Client: How does the starting nanobody sit on its target, a DUF721 domain-containing protein from Gammaproteobacteria?

Target: MSFIKLKTILHSKGNDTLDSLLQRVKDIQRLQHIVMESFDRETASHIVGCNIDDGGKLIILCDSGSWQSKIRFSQETVLNHVRKKYPFVTFCEVKVSMKSMKKNVQP

Starting design: QVQLQESGGGLVQAGGSLRLSCAASGSISSSDIMGWYRQAPGKQREFVAISTEEELKYAGSVKGRFTISRDNAKNTVYLQMNSLEPEDTAVYYCNVQQDGRFYWGQGTQVTVSA

Here is the predicted structure of the unmutated complex.
């Protein structure tokens, strides 16, 4: 998964250089690969984004509440994989993407 | 197996400084990761700084103001906190990561008044 909206990244606030912005994109892409490797292919396909916030929390965005629950069940395994590259990470939060809320309507 | 005891917290005015210490008991090697986290009221515990064998790493909000250091002979990690702001008010927790296991201290309170 490498589709990061470049327009959104380029409009980021702050005094970032182009090199800093490109490094952030590269870091996010690496993180998403690590997270997706923790799951089978079907589950991984429902992960729509990942990030680590400044406080060391891993944030995983998925496309529905049922996938949120399934991914949350494995969050300890995901954290162990992520910490191999990012040892400061200690918490995981799995959120449903607002863009994908349609799947939450029907069981 | 690893027990951690933090000290050095207290009340300080904005702009002030504090130095936290954390002594670890048990077997600690230089390859073990030691660090500091904090938890403000109503918030989740968040990363502040870690010391690995290879590097020191800081949260962006404390970079340039806080310095982590480590004395492996004493199994002790320190956090020098300068230019403190009210937003730094939290319980500060020492952390040791050894063989995939996380060990936490009981925390020391840091309060920064305006």
């Amino acid at each position: 998964m490498s589709f990061i909206k470049l327009k959104t990244i380029l409009h980021s606030k702050g005094n970032d250089t182009l090199d800093s912005l490109l490094q952030r994109v590269k870091d996010i892409q690496r993180l998403q690969h690590i997270v997706m490797e923790s799951f089978d292919r079907e589950t991984a396909s429902h992960i729509v984004g990942c990030n680590i916030d400044d406080g060391g929390k891993l944030i995983i965005l998925c496309d529905s509440g049922s996938w949120q629950s399934k991914i949350r069940f494995s969050q300890e395994t995901v954290l162990n994989h992520v910490r191999k590259k990012y040892p400061f990470v200690t918490f995981c939060e799995v959120k449903v993407s607002m863009k994908s809320m349609k799947k939450n309507v029907q069981p | 197996q690893v027990q951690l005891q933090e000290s050095g917290g207290g009340l300080v005015q904005a702009g002030g400084s504090l130095r936290l210490s954390c002594a670890a008991s048990g077997s600690i090697s230089s390859s073990d990761i030691m660090g500091w986290y904090r938890q403000a009221p109503g918030k989740q515990r968040e990363f502040v700084a870690i010391s690995t064998e290879e590097e020191l790493k800081y949260a962006g909000s404390v970079k340039g103001r806080f310095t982590i250091s480590r004395d492996n002979a004493k199994n002790t990690v320190y956090l020098q906190m300068n230019s403190l702001e009210p937003e730094d008010t939290a319980v500060y927790y020492c952390n040791v990561q050894q063989d995939g296991r996380f060990y936490w201290g009981q925390g020391t309170q840091v309060t920064v008044s305006a």

Consultant: The structures and outcomes here all come from computation, not measurement. Numbering runs sequentially along each chain, with no antibody scheme.

The binder's Ile33, Phe47, Ile50 and Lys57 gather around the target's Pro87–Phe88 loop, whose backbone forms hydrogen bonds with binder Tyr37 and Gln97. On one side, binder Phe102, Trp104 and Arg45 cover target Arg83, Thr90 and Phe91. On the other, binder Phe47, Gly60 and Ser61 hydrogen-bond to the target's Asp54–Gly55 loop.

Client: What's the binding verdict on I50M with Q97W?

Consultant: Unfavorable: much weaker predicted binding. Originally, binder Ile50 in CDR2 rests against target Pro87 and Phe88, and Gln97 in CDR3 bonds to the Pro87 backbone. The mutant cannot be placed reliably. Flexible methionine or bulky tryptophan might spoil the fit, but their effects are inseparable here.

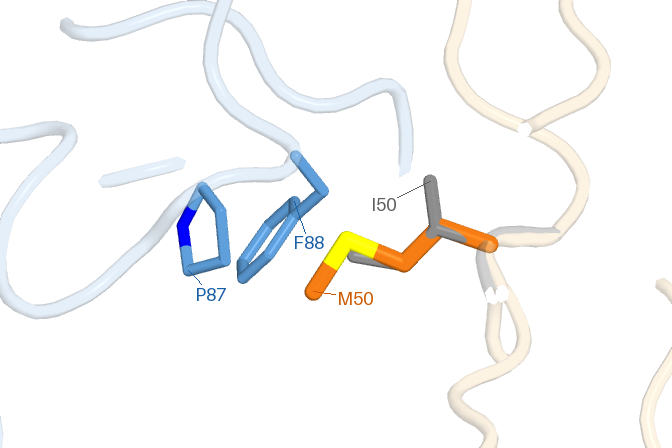
I50M laid onto the earlier pose by target Pro87 and Phe88, with the old side chain gray, the new orange and target residues blue. In every panel, a dashed line is a polar contact in that particular model; the description keeps to bonds found in a majority of the models.

Client: Suppose A59N goes in. What happens to binding?

Consultant: Predicted binding decreases. Binder Ala59 in CDR2 only grazes target Asp54, whereas asparagine's amide hydrogen-bonds to its backbone. However, binder Gly60 and Ser61 lose their backbone bonds to Asp54, so the new bond may be a poor trade in this setting.

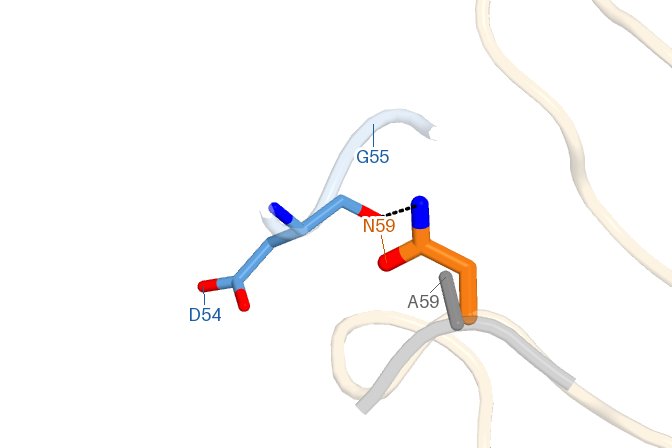
A59N beside target Asp54 and Gly55.

Client: With I50V in the binder, would the complex be more or less stable?

Consultant: Far less stable, by prediction, and its arrangement becomes uncertain. Valine is just one carbon smaller than isoleucine, which suggests that binder position 50 needs enough reach to cover the rings of target Pro87 and Phe88.

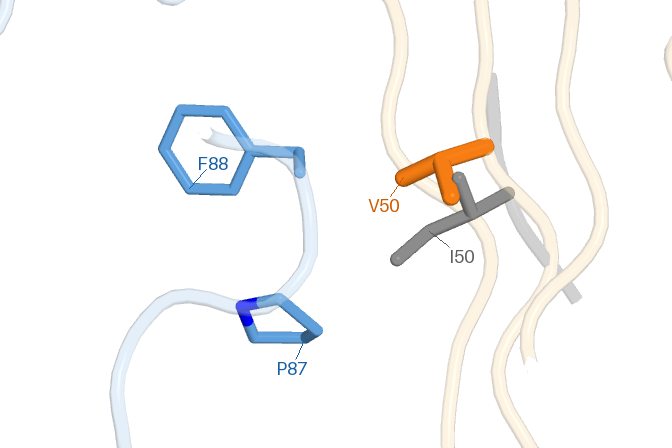
I50V beside target Pro87 and Phe88.

Client: Is the mutant with Q97R and F102Y predicted to be the better binder?

Consultant: No, predicted much worse, with no dependable pose. The changes disturb two CDR3 contacts: Gln97's bond to target Pro87, and Phe102's packing against target Arg83 and Thr90. Arginine brings positive charge toward an already basic helix and tyrosine adds a hydroxyl; either could be responsible.

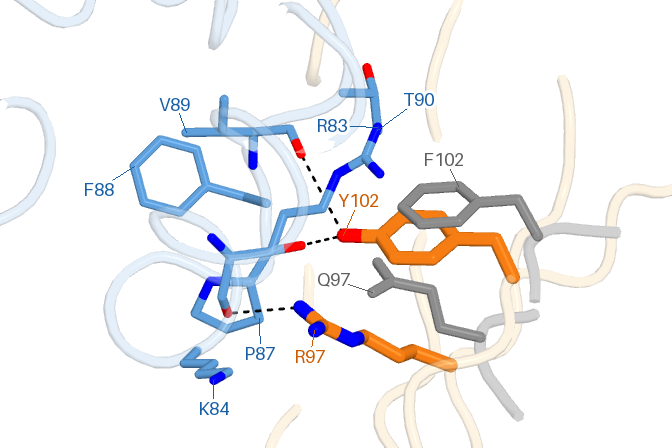
Q97R and F102Y near target Arg83, Lys84, Pro87 and Thr90.

Client: Does F102L alone make a better or a worse binder?

Consultant: A better one in the predictions, and it becomes the best design so far. Binder Leu102 meets target Arg83 and Thr90 just as phenylalanine does, while binder Gly60 and Ser61 lose their backbone bonds to target Asp54. The contacts don't explain the gain, though a smaller hydrophobic side chain may fit more comfortably.

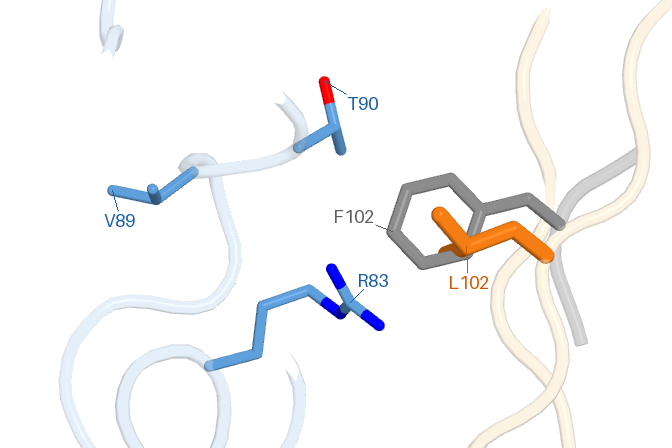
F102L beside target Arg83, Val89 and Thr90.

Client: Keeping Leu102, what's the verdict on G100A?

Consultant: Unfavorable: far weaker predicted binding. Binder Gly100 in CDR3 only brushes target Asn80 and Arg83, yet adding a methyl group leaves the complex without a trustworthy model. Such faint contacts don't account for so large a loss.

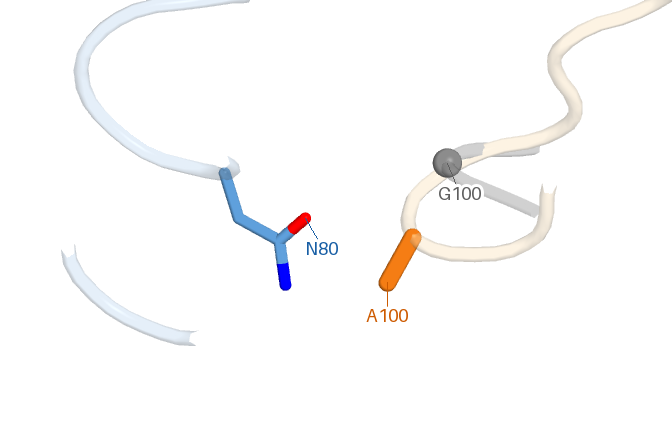
G100A beside target Asn80.

Client: What happens to binding with K57Y and A59N together?

Consultant: Predicted binding stays put, so neither is kept. In CDR2, binder Lys57 contacts target Phe88, while tyrosine's ring reaches Pro87 as well. Asn59 again bonds to the target's Asp54 backbone. The pose shifts, and binder Thr52 replaces Ile33 against Pro87, so gains and losses may cancel.

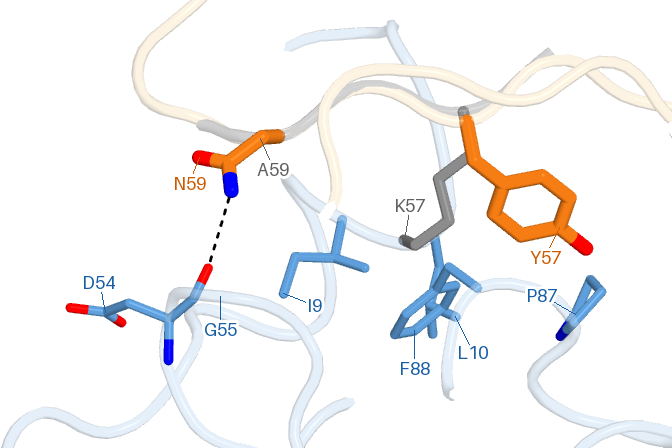
K57Y and A59N near target Asp54, Pro87 and Phe88, with the old binder laid onto the new pose.

Client: Would I33R, I50L and G100T make the complex more or less stable?

Consultant: Much less stable, as modelled. Binder Ile33 in CDR1 and Ile50 both lean on target Pro87, and Gly100 lies near the target's helix. With no reliable placement, the new contacts are unknown and no single change can be blamed.

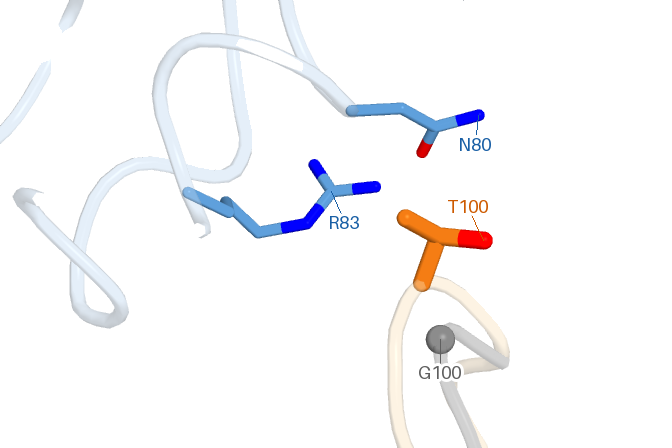
G100T laid onto the earlier pose by target Asn80 and Arg83.

Client: Is I33A with T52L predicted to bind better?

Consultant: No, predicted far worse. Beforehand, binder Ile33 lies against target Pro87, with Thr52 in CDR2 just skimming it. The mutant binds differently in the model: Leu52 meets target Leu18, and Ala33 grazes target Leu21. Trimming one hydrophobic side chain while adding another may favor this other greasy patch.

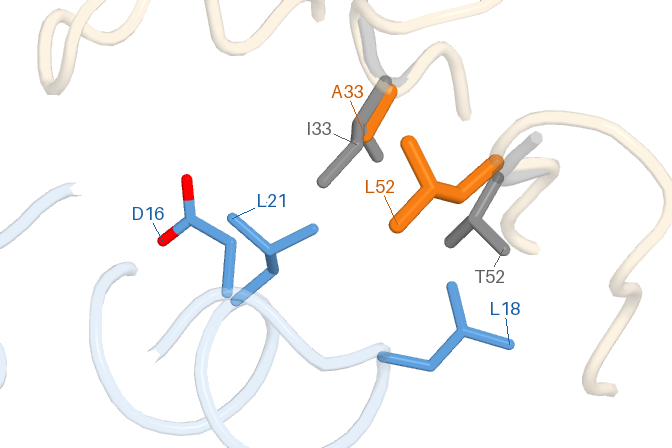
I33A and T52L near target Asp16, Leu18 and Leu21, with the old binder laid onto the new pose.

Client: Does A59N alone make the Leu102 design better or worse?

Consultant: Neither; predicted binding stays comparable, and the change is not kept. Binder Asn59 again turns alanine's faint touch into a bond with the target's Asp54 backbone. This time the backbone bonds from binder Gly60 and Ser61 are already gone, which may be why it costs nothing.

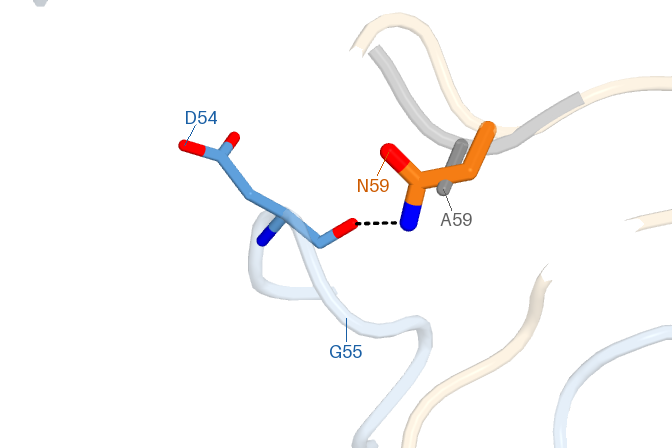
A59N next to target Asp54 and Gly55.

Client: What's the verdict on I33L, K57E and L102F?

Consultant: Unfavorable: much weaker predicted binding, with no clear pose. The mutant reshapes the binder's contact with target Pro87, puts a negative charge where Lys57 meets target Phe88, and restores the ring by target Arg83 and Thr90. Undoing F102L plausibly contributes, but the shares are unknown.

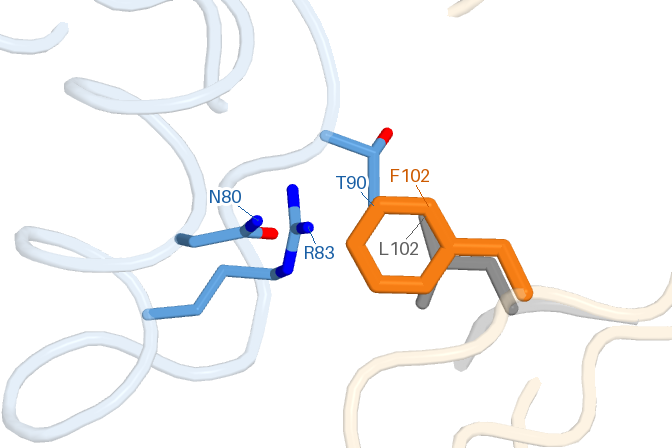
L102F laid onto the earlier pose by target Asn80, Arg83 and Thr90.

Client: If I33A, I50L and Q97E go in, what happens to binding?

Consultant: Predicted binding drops sharply, and the binder's position is unresolved. All three original residues contact target Pro87. Alanine offers less surface, and glutamate lacks the amide hydrogens that let Gln97 donate to a backbone carbonyl. Both are plausible costs, though neither is isolated.

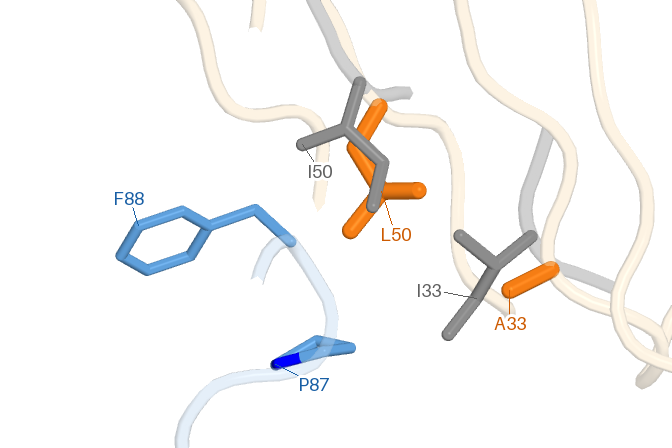
I33A and I50L beside target Pro87 and Phe88.

Client: Would the complex be more or less stable with I33P, K57T and Q97K?

Consultant: Far less stable in the prediction, with no convincing arrangement. Binder Ile33 and Gln97 originally engage target Pro87, and Lys57 engages Phe88. Proline constrains CDR1, threonine shortens the reach, and lysine adds charge near target Arg83 and Lys84. Any of these could matter.

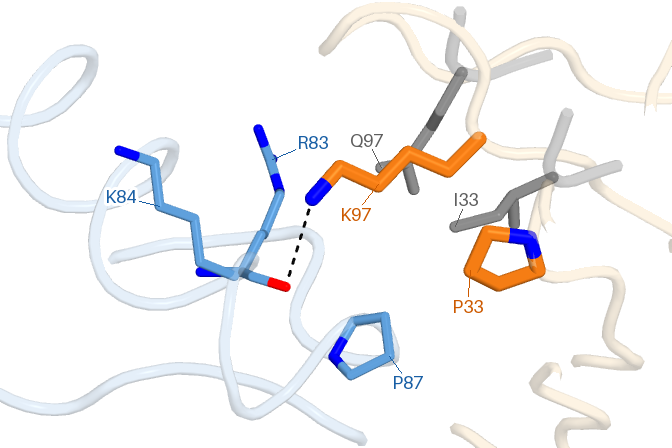
I33P and Q97K near target Arg83, Lys84 and Pro87.

Client: Is the mutant combining I33R, I50L and A59N predicted to be better?

Consultant: Yes, predicted better, and it becomes the best design so far. Binder Arg33 keeps isoleucine's contact with target Pro87 and adds a hydrogen bond to the Arg83 backbone, as suits a long side chain with a polar tip. Leu50 still covers target Pro87 and Phe88, Asn59 bonds to the Asp54 backbone, and binder Thr52 and Lys57 close in on Pro87.

I33R and I50L fare badly alongside G100T, and A59N alone is neutral on the same design, so the benefit appears to depend on the combination.

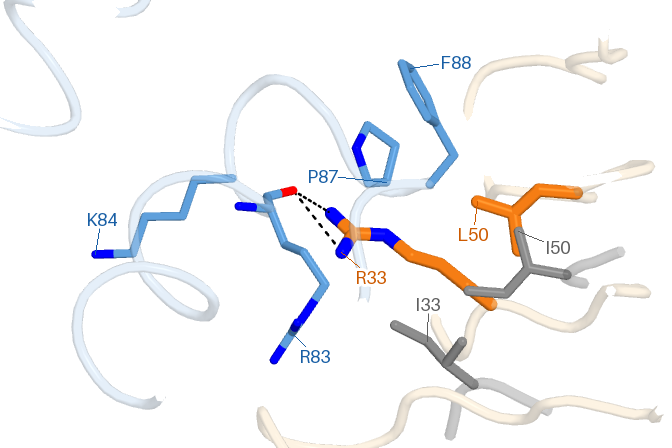
I33R and I50L near target Arg83, Lys84, Pro87 and Phe88.

Client: From there, do L50I, N59A and L102M make a better or a worse binder?

Consultant: A much worse one, by prediction. Binder Ile50 and Met102 keep their predecessors' partners: target Pro87 and Phe88, and Arg83 and Thr90, respectively. Ala59 gives up the bond to target Asp54, and binder Lys57 leaves Pro87. These modest losses don't fully explain the drop, so side-chain shape may matter too.

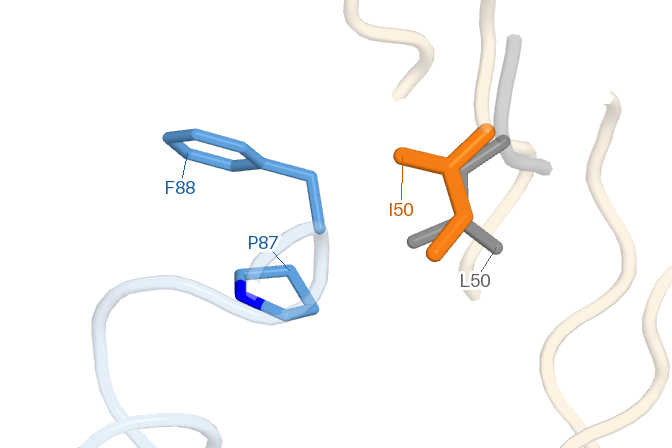
L50I beside target Pro87 and Phe88.

Client: What's the verdict on K57Y with G100T?

Consultant: Favorable: stronger predicted binding, making this the best design so far. Binder Lys57 reaches only target Pro87 at this stage, whereas tyrosine's flat ring lies against both Pro87 and Phe88. Thr100 makes a real contact with target Asn80, which glycine only brushes, and the pose shifts. Both changes appear earlier in mutants that bring no gain, so context seems important, and neither earns sole credit.

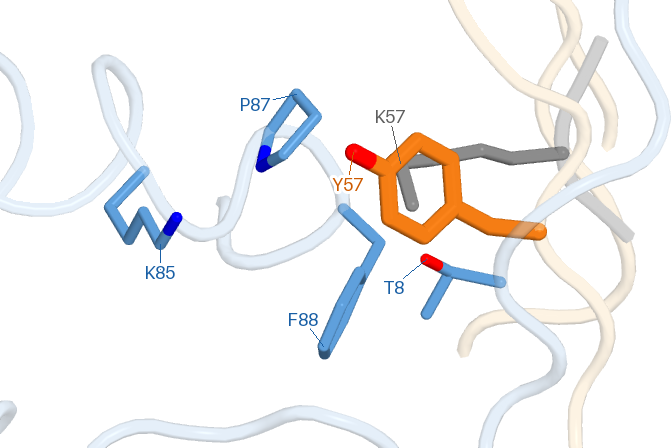
K57Y near target Thr8, Lys85, Pro87 and Phe88.

Client: What happens to binding if L50I and L102W are added?

Consultant: Predicted binding decreases greatly. Binder Ile50 keeps target Phe88 but loses leucine's contact with Pro87. Trp102 still meets target Arg83 and Thr90, while the pose shifts and binder Gln44 reaches target Phe91. The larger ring may push the binder aside, although L50I could also be at fault.

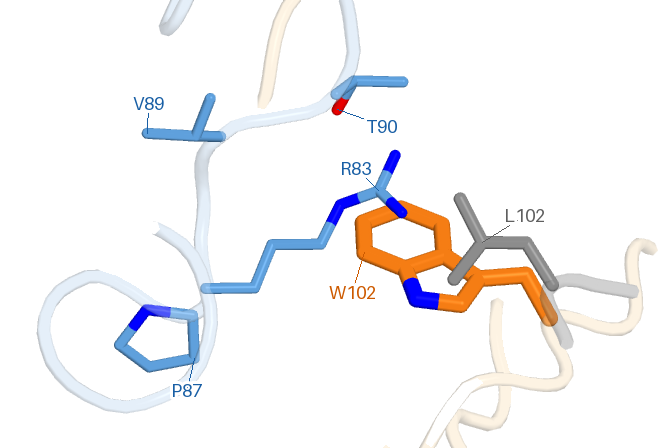
L102W beside target Arg83, Pro87, Val89 and Thr90.

Client: Which design comes out best overall?

Consultant: The one carrying I33R, I50L, K57Y, A59N, G100T and F102L. Its predicted binding is far better than the start's, and its interface is modelled with confidence.

Final design: QVQLQESGGGLVQAGGSLRLSCAASGSISSSDRMGWYRQAPGKQREFVALSTEEELYYNGSVKGRFTISRDNAKNTVYLQMNSLEPEDTAVYYCNVQQDTRLYWGQGTQVTVSA

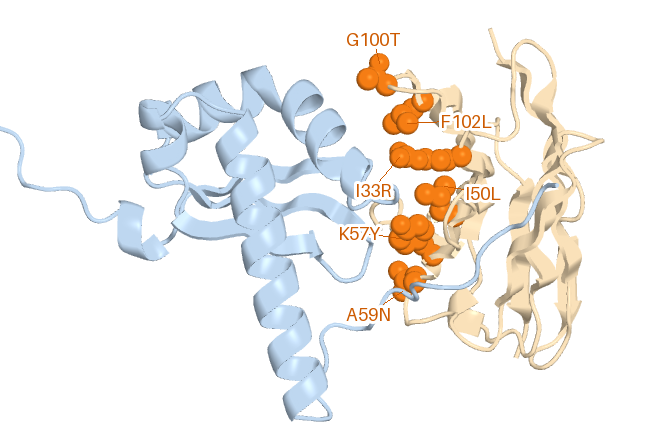
The final complex, with the target pale blue, the binder pale orange and side chains that differ from the start as orange spheres.

Client: So what does this target want from a binder?

Consultant: The predictions favor close cover of target Pro87 and Phe88, supplied by binder Leu50, Thr52, Tyr57 and Phe47. They also favor hydrogen bonds to the target's backbone: Arg33 to Arg83, Gln97 to Pro87, Tyr37 to Phe88, Phe47 to Gly55 and Asn59 to Asp54. At the flank, a medium-sized hydrophobic residue, Leu102, suits target Arg83 and Thr90, with binder Thr100 against Asn80 and the framework's Trp104 and Arg45 over Phe91.

They disfavor valine at binder position 50 and alanine at 100. Mutants that replace Gln97, shrink Ile33 or put an aromatic in place of Leu102 also fare poorly, though always with other changes present. Apart from Leu102, the retained residues bring predicted gains only in groups, so they are best judged together.